# A nanobody interface on a Bdellovibrio toxin

This site on a Bdellovibrio toxin poses a problem of mixed chemistry. Its strands place hydrophobic side chains close to acidic ones, with loops and helices at the margins. A binder must cover the nonpolar surface while providing partners for the polar groups it takes out of water.

Target sequence: MKRINADKNRKIQRERGHSIEEVVTEGVLLDVRANPKYPKQFVEIYFFKDYVWAVVTAEDPERYITMYKSRKLKKEYGL

Starting nanobody (VHH): QVKLQQSGGGLVQPGGSLRLSCAASESVSNILLRGWYRQAPGNQRELVATISSLGFINYADSVKGRFTISRDNAKNTVYLQMNNLEPGDTAVYYCNLYARESVTSGGSYWGQGTQVTVSS

Computed backbone of the complex, before any changes:
Amino acid sequence: MKRINADKNRKIQRERGHSIEEVVTEGVLLDVRANPKYPKQFVEIYFFKDYVWAVVTAEDPERYITMYKSRKLKKEYGL
Amino acid sequence: QVKLQQSGGGLVQPGGSLRLSCAASESVSNILLRGWYRQAPGNQRELVATISSLGFINYADSVKGRFTISRDNAKNTVYLQMNNLEPGDTAVYYCNLYARESVTSGGSYWGQGTQVTVSS
């Protein structure tokens, strides 16, 4: 499991009701997109609990950066 | 383990075309994103084009209408057709595959790079 900043992780779980760990372990990975601004960052796109979640990852070092729900991505994937 | 083998670069005159190829050796399950990046001397590596496993395609603004990304899922291969090449396209081009073999296994695989030089 990739590392995440502990304060960020607590904020995500408190504000969004789920942790990155829950989404990446229990969700369905739909797709991955690149980040044009940051070539070593990627967005893993999950379906979990009737939402589409964007989980932002990085390389060097390998880590989770943040996670958010996206109605735009949900529409793009026909969900 | 997994090796990405790139081919198709070289020297070409402005206005010319090249086709880059990148193939995974084998044994890469669940490839979710395929991409091409480039890096000119003194610059940061920049995104050129990506195609997701579901067919979503993205291009850098500087290459739209001139470059086309495509893939062959059966061969774990990604291609970049580069038309109307300009001197500003001169760079080392890198292919990238992003895979998630399992919850705890996956990430990026990078090719070795291939030089593209556009010069009269």

Every structure here is modelled, and every gain, loss or neutral effect is a computed estimate rather than a measurement. Numbering is sequential along each chain and follows no antibody scheme. All substitutions are in the nanobody, and each trial is built on and compared with the template, the best design up to that point.

## CDR3 and CDR2 at the toxin's strands

Trial 1 introduces Tyr98Lys in CDR3 and gives a predicted loss. The tyrosine packs on toxin Val32, Phe42 and Glu44 and hydrogen-bonds to toxin Glu44 and Thr57. With lysine, the nanobody adopts a different pose, and the side chain lies against toxin Val28 and Leu29. A flexible cation is apparently no substitute for a hydroxyl-bearing ring, even beside an acid.

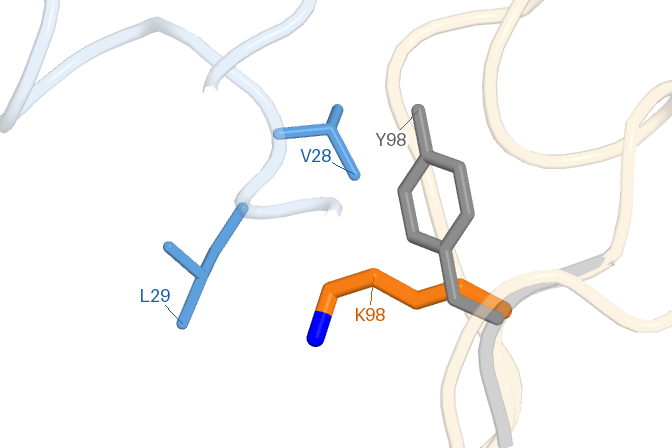
Tyr98Lys near toxin Val28 and Leu29, with the old binder laid onto the new pose, the old side chain gray, the new one orange and toxin residues blue. Only one of the repeated predictions is pictured each time, with dashes for its possible hydrogen bonds; a bond that most other predictions lack is treated as absent in the text.

In trial 2, Ser53Arg in CDR2 is predicted to strengthen binding. Serine only grazes toxin Leu30 and Asp31, whereas arginine hydrogen-bonds to the Leu30 backbone and uses its own backbone to bond to Asp31. Nanobody Leu54 adds a backbone hydrogen bond to Asp31 and nanobody Leu32 packs against it, although framework Leu47 leaves toxin Ala34. The benefit probably comes from securing CDR2 along this strand. Arg53 enters the template.

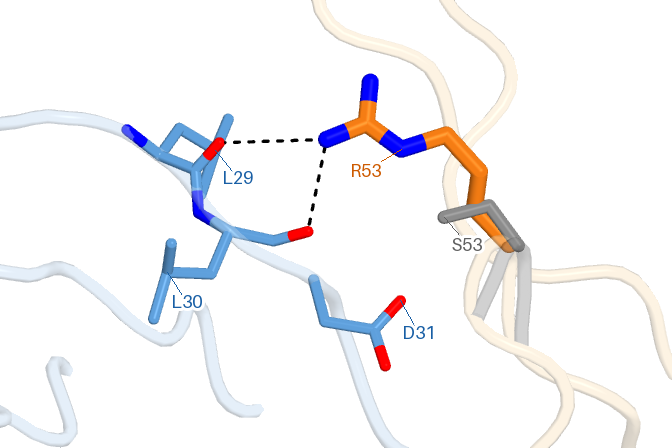
Ser53Arg beside toxin Leu29, Leu30 and Asp31.

## CDR1, CDR2 and the surface around toxin Asp31

Trial 3 combines Leu32Gln in CDR1 with Leu54Phe and Phe56Trp in CDR2, and predicted affinity is lower. Gln32 no longer packs on toxin Asp31, Phe54 lacks the backbone hydrogen bond to it, and Trp56 keeps toxin Arg33 and Glu76 but loses Tyr77. The larger rings bring no new partners, though the loss cannot be assigned to any one substitution.

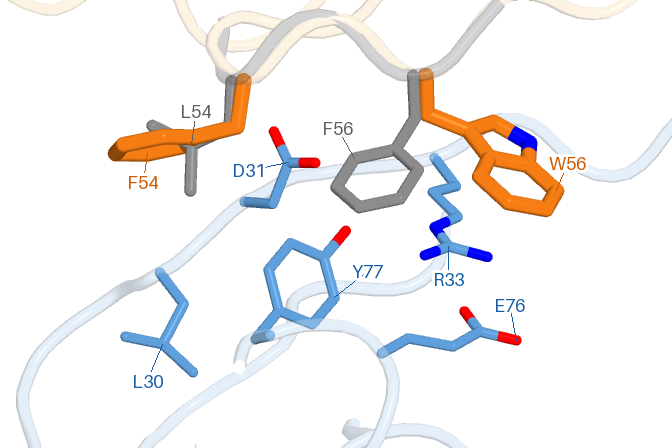
Phe56Trp and Leu54Phe with toxin Leu30, Asp31, Arg33, Glu76 and Tyr77.

Ser29Leu in CDR1, trial 4, is predicted to be neutral. Neither side chain makes lasting contact with the toxin, so the added hydrophobic bulk has nothing to cover. Nanobody Leu32 slips off toxin Asp31 without evident cost. The template keeps serine.

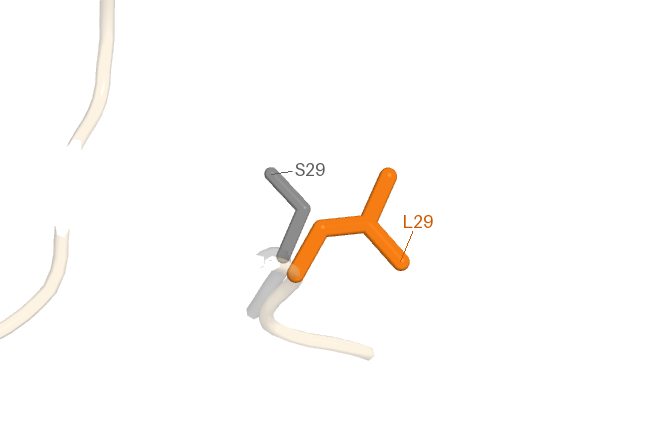
Ser29Leu, with no toxin residue close enough to be drawn.

Trial 5 joins Leu33Tyr in CDR1 to Arg100Lys and Gly106Val in CDR3, with a large predicted loss. In the template, Leu33 sits against toxin Val32, Arg33, Ala34 and Phe42, Arg100 forms a salt bridge with toxin Glu44, and Gly106 is barely in contact. The variant cannot be placed reliably on the toxin. Crowding at position 33 is plausible, but there are no new contacts to test that idea.

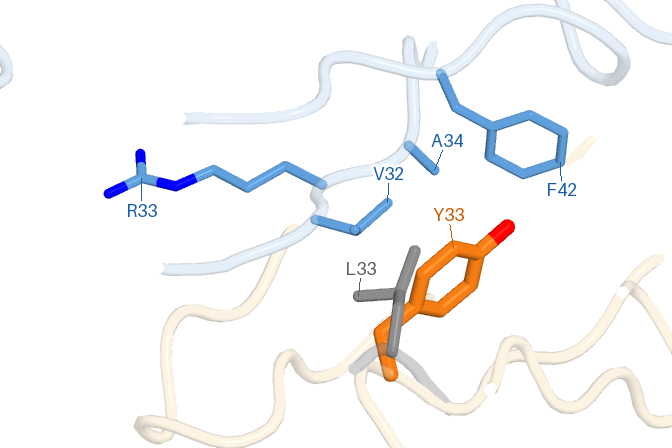
Leu33Tyr with toxin Val32, Arg33, Ala34 and Phe42.

With Leu54Thr and Phe56Tyr in CDR2 and Asn96Trp in CDR3, trial 6 underperforms in silico. Thr54 still hydrogen-bonds to toxin Asp31, but the backbone bonds from nanobody positions 53 and 54 to that residue disappear. Tyr56 retains only toxin Arg33, and Trp96 packs on toxin Phe42 as asparagine does. New contacts at toxin Pro39 and Met1 seem not to offset the looser CDR2.

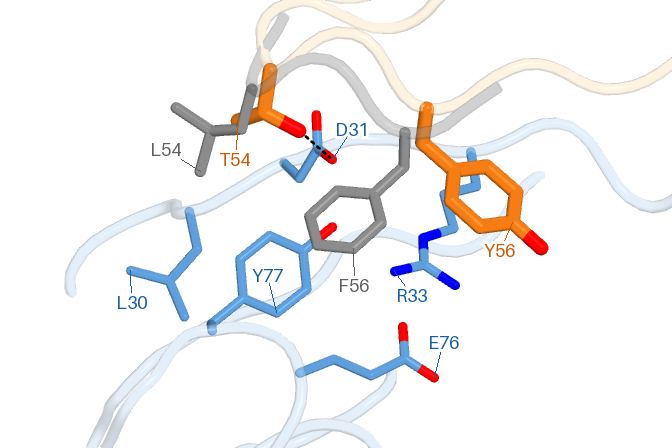
Leu54Thr and Phe56Tyr near toxin Asp31, Arg33, Glu76 and Tyr77.

Trial 7 makes Leu32Phe, Phe56Val and Ser108Phe, one in each CDR, and predicted affinity is essentially unchanged. Phe32 extends its packing to toxin Leu30, while the smaller Val56 gives up toxin Glu76 and Tyr77. Phe108 trades a hydrogen bond to toxin Glu59 for packing, and nanobody Asn96 and Tyr98 leave toxin Phe42. Gains and losses may cancel, and none of the substitutions is kept.

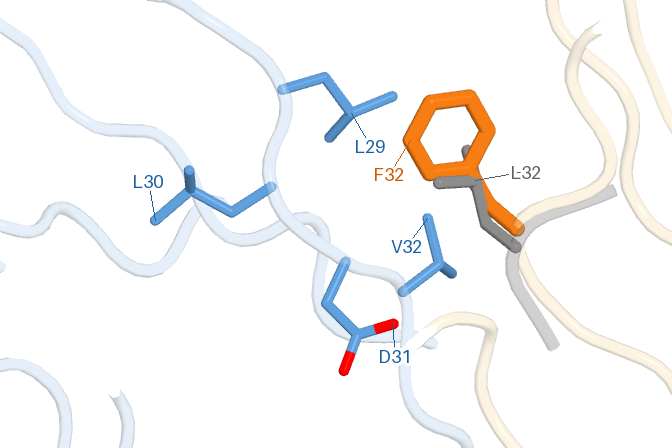
Leu32Phe against toxin Leu29, Leu30, Asp31 and Val32.

## The patch around toxin Val32 and Phe42

In trial 8, Leu33Tyr, Asn58Arg in CDR2 and Tyr98Asn are together predicted to be strongly deleterious. No dependable pose emerges. Asn58 only brushes toxin Pro36 in the template, but Leu33 and Tyr98 both cover toxin Val32 and Phe42. Enlarging one while shrinking the other may spoil the fit over this hydrophobic patch.

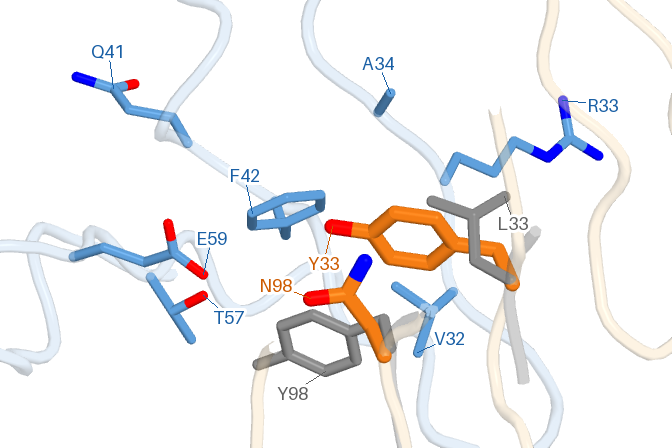
Leu33Tyr and Tyr98Asn near toxin Val32, Phe42 and Thr57, with the variant laid onto the earlier design's pose.

Trial 9 pairs Leu33Met with the CDR2 substitutions Ser52Asn and Leu54Ile and is predicted to weaken binding greatly. Met33 loses toxin Val32. Asn52 preserves serine's hydrogen bond to toxin Asp31, but Ile54 loses both its backbone bond and its packing there. Nanobody Phe56 also leaves toxin Glu76 and Tyr77. These exchanges are chemically conservative, which suggests that exact shape matters here.

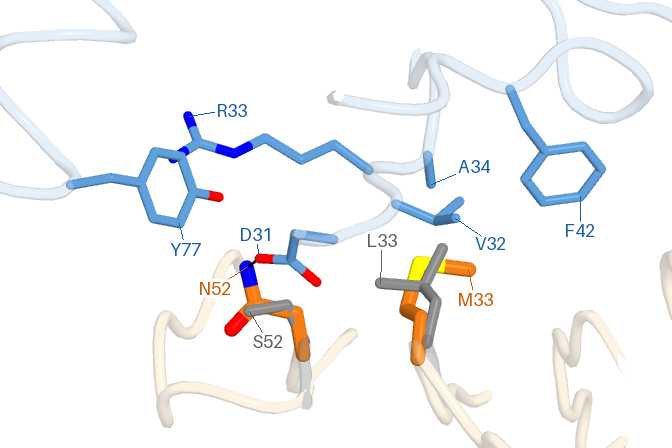
Leu33Met and Ser52Asn with toxin Asp31, Val32, Arg33, Ala34 and Phe42.

Leu32His and Tyr98Phe, combined in trial 10, give a large predicted loss. Phe98 still covers toxin Val32 and Phe42, but it has no hydroxyl to bond with toxin Glu44 and Thr57. His32 loses toxin Asp31, and framework Trp110 loses a hydrogen bond to toxin Glu59. The missing hydroxyl is a likely contributor, although its effect is not isolated.

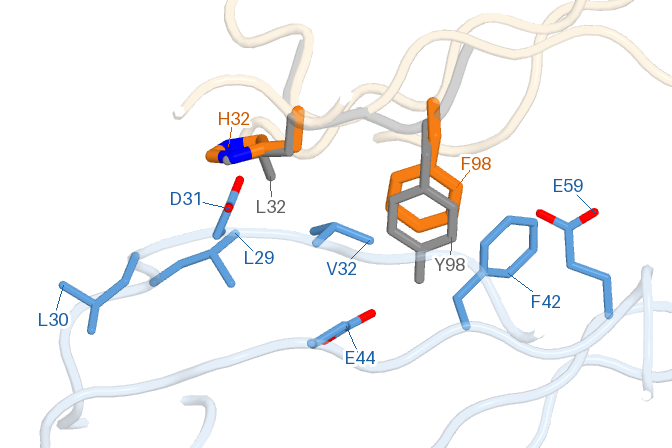
Tyr98Phe and Leu32His with toxin Leu29, Asp31, Val32, Phe42 and Glu44.

Trial 11 tests Tyr98Gly alone, and predicted affinity is far lower. Glycine retains none of the tyrosine's packing or hydrogen bonds. The pose shifts, separating nanobody Leu32, Leu33 and Tyr37 from toxin Asp31, Val32 and Pro39, respectively. As with lysine, replacing this tyrosine moves the binder, which suggests that it anchors the wider interface.

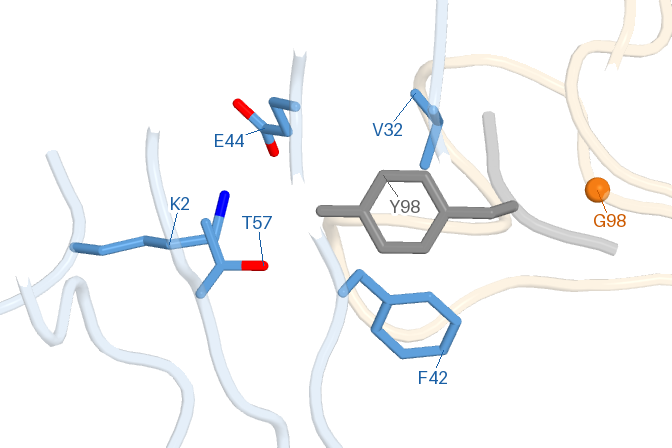
Tyr98Gly with toxin Lys2, Val32, Phe42, Glu44 and Thr57.

## CDR3 near toxin Lys2 and the neighboring strand contacts

Trial 12 introduces Glu101Leu and Gly106Thr in CDR3 and outperforms the template in silico. Position 101 has no persistent contact before or after. Where glycine only skims toxin Lys2 and Glu62, Thr106 hydrogen-bonds to Lys2 through both backbone and side chain, and also bonds to and packs on toxin Glu44. A hydroxyl can donate and accept hydrogen bonds, which suits these oppositely charged neighbors.

Nanobody Leu32, Arg100 and Val103 lose contacts with toxin Asp31, Tyr46 and Thr25, respectively. Thr106 is the more visible explanation for the gain, but removing the charge at position 101 may also matter. Both substitutions are carried forward.

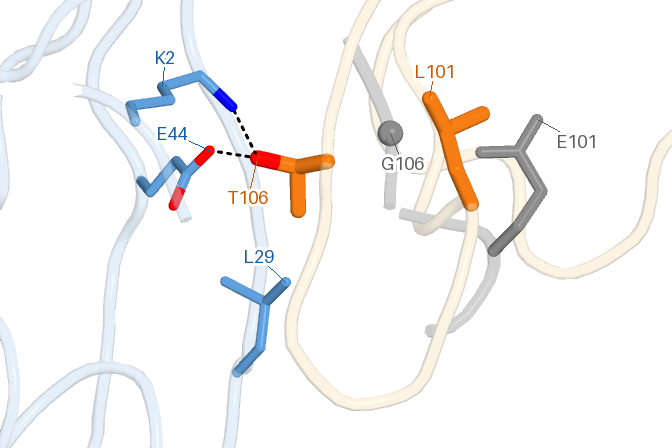
Gly106Thr and Glu101Leu with toxin Lys2, Leu29 and Glu44.

In trial 13, Leu33Phe with Phe56Ala is predicted to be strongly deleterious. Phe33 reaches the same toxin residues as leucine, while Ala56 is too short to maintain contact with toxin Arg33, Glu76 or Tyr77. Nanobody Arg53 and Leu54 lose hydrogen bonds to toxin Leu30 and Asp31. Either the bulkier residue at 33 or the gap at 56 could unsettle CDR2.

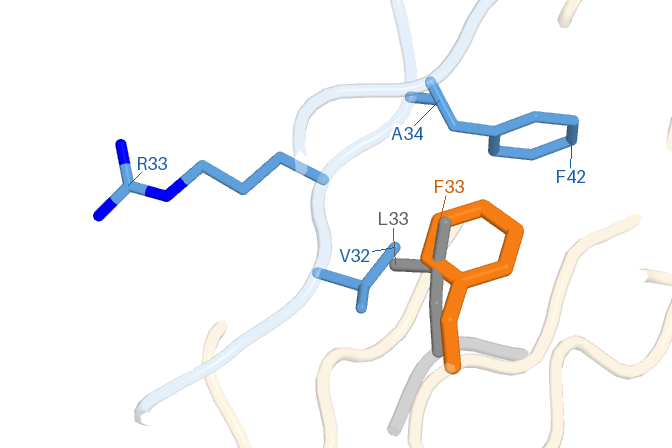
Leu33Phe against toxin Val32, Arg33, Ala34 and Phe42.

## CDR2 between the toxin's strand and helix

Phe56Tyr and Arg100Phe, in trial 14, leave predicted affinity about level. Tyr56 packs on toxin Arg33 and Tyr77 and exchanges packing on toxin Glu76 for a hydrogen bond to its backbone. Arg100 by now only packs on toxin Leu29, a role phenylalanine also fills. Its charge therefore appears dispensable in this setting. The template is unchanged.

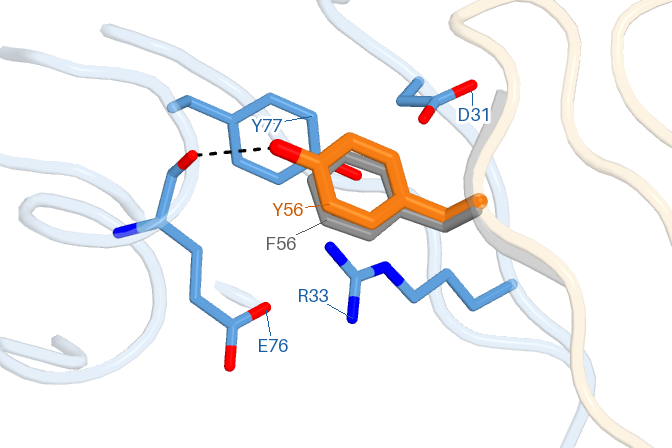
Phe56Tyr with toxin Asp31, Arg33, Glu76 and Tyr77.

Trial 15 combines Leu33Gly, Ser52Trp and Arg100His, and the predicted loss is large. Modelling settles on no credible complex, so any explanation is tentative. Glycine removes the side chain that covers toxin Val32 and Phe42, and tryptophan puts a large ring where a small hydroxyl bonds to toxin Asp31. How histidine fares against toxin Leu29 is unknown.

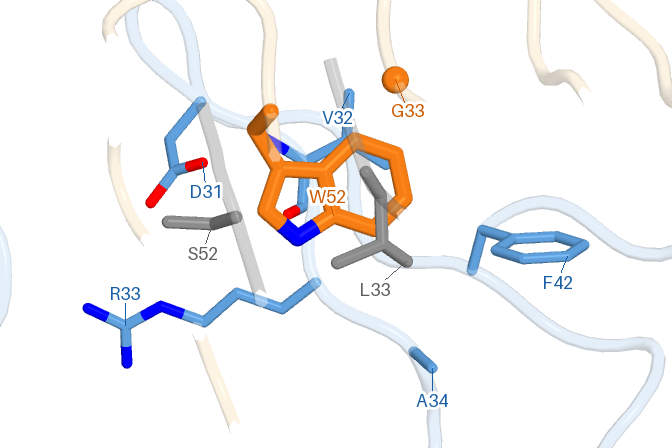
Ser52Trp and Leu33Gly near toxin Asp31, Val32, Arg33, Ala34 and Phe42.

For trial 16, Phe56Gln with Gly107Glu and Ser108Arg in CDR3 is predicted to weaken binding. Gln56 keeps toxin Arg33 but not the helical Glu76 and Tyr77, and Glu107 finds no stable partner. Arg108 converts serine's hydrogen bond with toxin Glu59 into a salt bridge. That ion pair apparently does not make up for the other changes, which include lost packing on toxin Ala34 and Pro39.

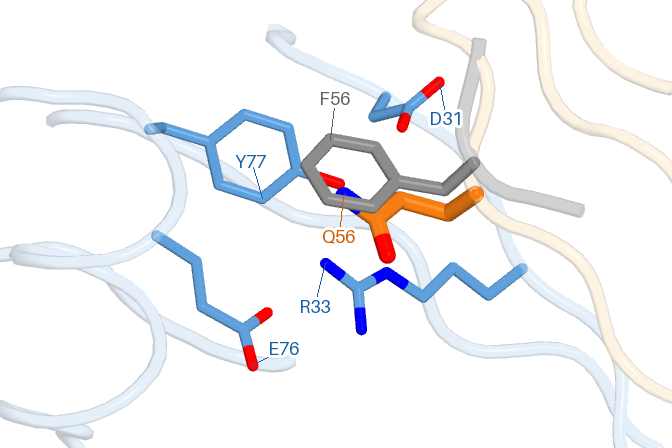
Phe56Gln with toxin Asp31, Arg33, Glu76 and Tyr77.

Trial 17 makes Leu54Trp and Asn58Glu in CDR2 and Val103Arg in CDR3, giving a predicted gain. Trp54 preserves leucine's packing on toxin Asp31 and Tyr77 and its backbone bond to Asp31, then adds a hydrogen bond to the toxin Leu30 backbone. Its indole offers an NH donor that leucine and phenylalanine lack. Glu58 packs on toxin Pro36, and nanobody Leu32 regains toxin Asp31. Position 103 stays out of steady contact. Their individual shares are unresolved, and all three enter the template.

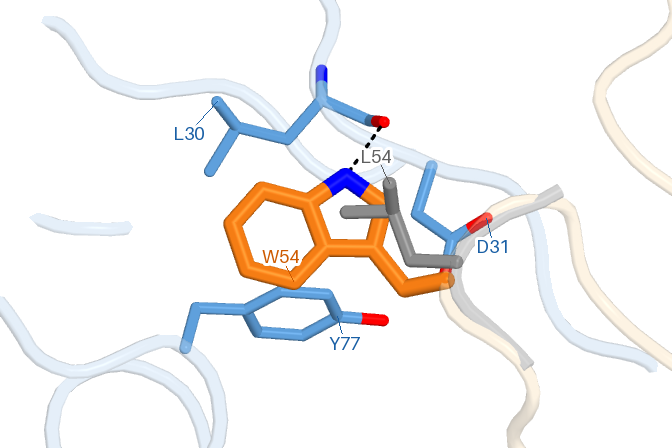
Leu54Trp with toxin Leu30, Asp31 and Tyr77.

In trial 18, Trp54Asn, Phe56Met and Asn96Val lower predicted affinity. Asn54 scarcely reaches toxin Asp31 and Tyr77, Met56 retains only toxin Arg33, and Val96 all but leaves toxin Phe42. Nanobody Ser52 and Arg53 lose their hydrogen bonds to Asp31, and Tyr98 loses its bond to toxin Thr57. The CDR2 rings may help hold the neighboring polar groups in place.

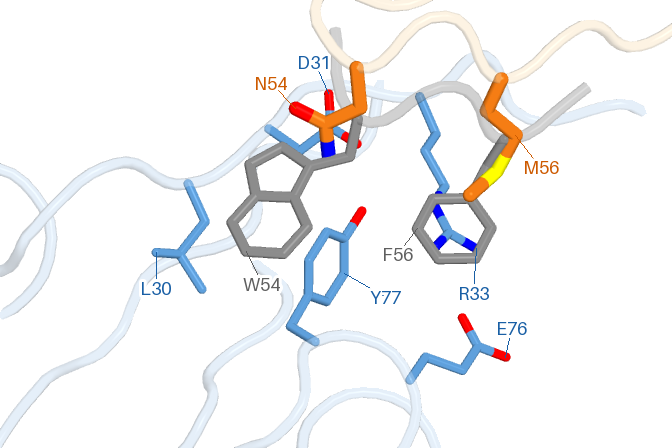
Trp54Asn and Phe56Met with toxin Leu30, Asp31, Arg33, Glu76 and Tyr77.

## The assembled interface

The best design is the variant from trial 17, carrying Ser53Arg, Leu54Trp, Asn58Glu, Glu101Leu, Val103Arg and Gly106Thr. It far outperforms the starting nanobody in silico, and its interface is modelled with confidence.

Final sequence: QVKLQQSGGGLVQPGGSLRLSCAASESVSNILLRGWYRQAPGNQRELVATISRWGFIEYADSVKGRFTISRDNAKNTVYLQMNNLEPGDTAVYYCNLYARLSRTSTGSYWGQGTQVTVSS

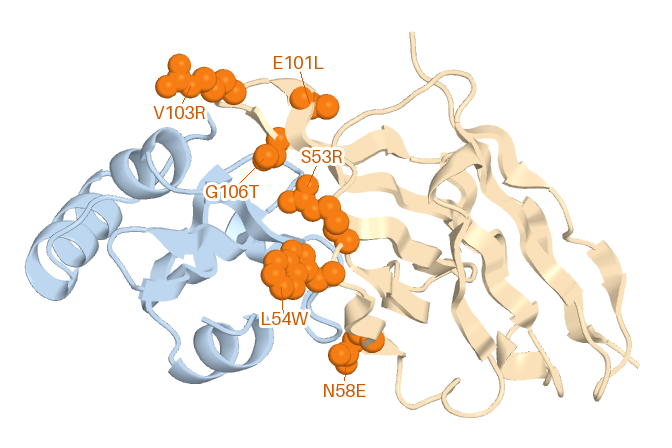
The whole final complex, with the toxin pale blue, the nanobody pale orange and side chains that differ from the start shown as orange spheres.

The predictions favor a binder that covers toxin Val32 and Phe42 with leucine at position 33 and tyrosine at 98, whose hydroxyl also serves toxin Glu44 and Thr57. Along the strand from toxin Leu29 to Asp31, they favor packing by Leu32 and a CDR2 rich in hydrogen bonds: a small hydroxyl at 52, a long donor at 53 and an indole at 54. Phenylalanine or tyrosine at 56 can reach toxin Arg33 and Tyr77, although valine is tolerated in one combination. Threonine at 106 suits toxin Lys2 and Glu44.

The predictions argue against replacing Tyr98, and every variant that alters Leu33 fares much worse, though always alongside other substitutions. Changes that pull CDR2 away from toxin Asp31 are also best avoided. Neither bulk that reaches no partner nor a salt bridge accompanied by lost packing brings a predicted gain.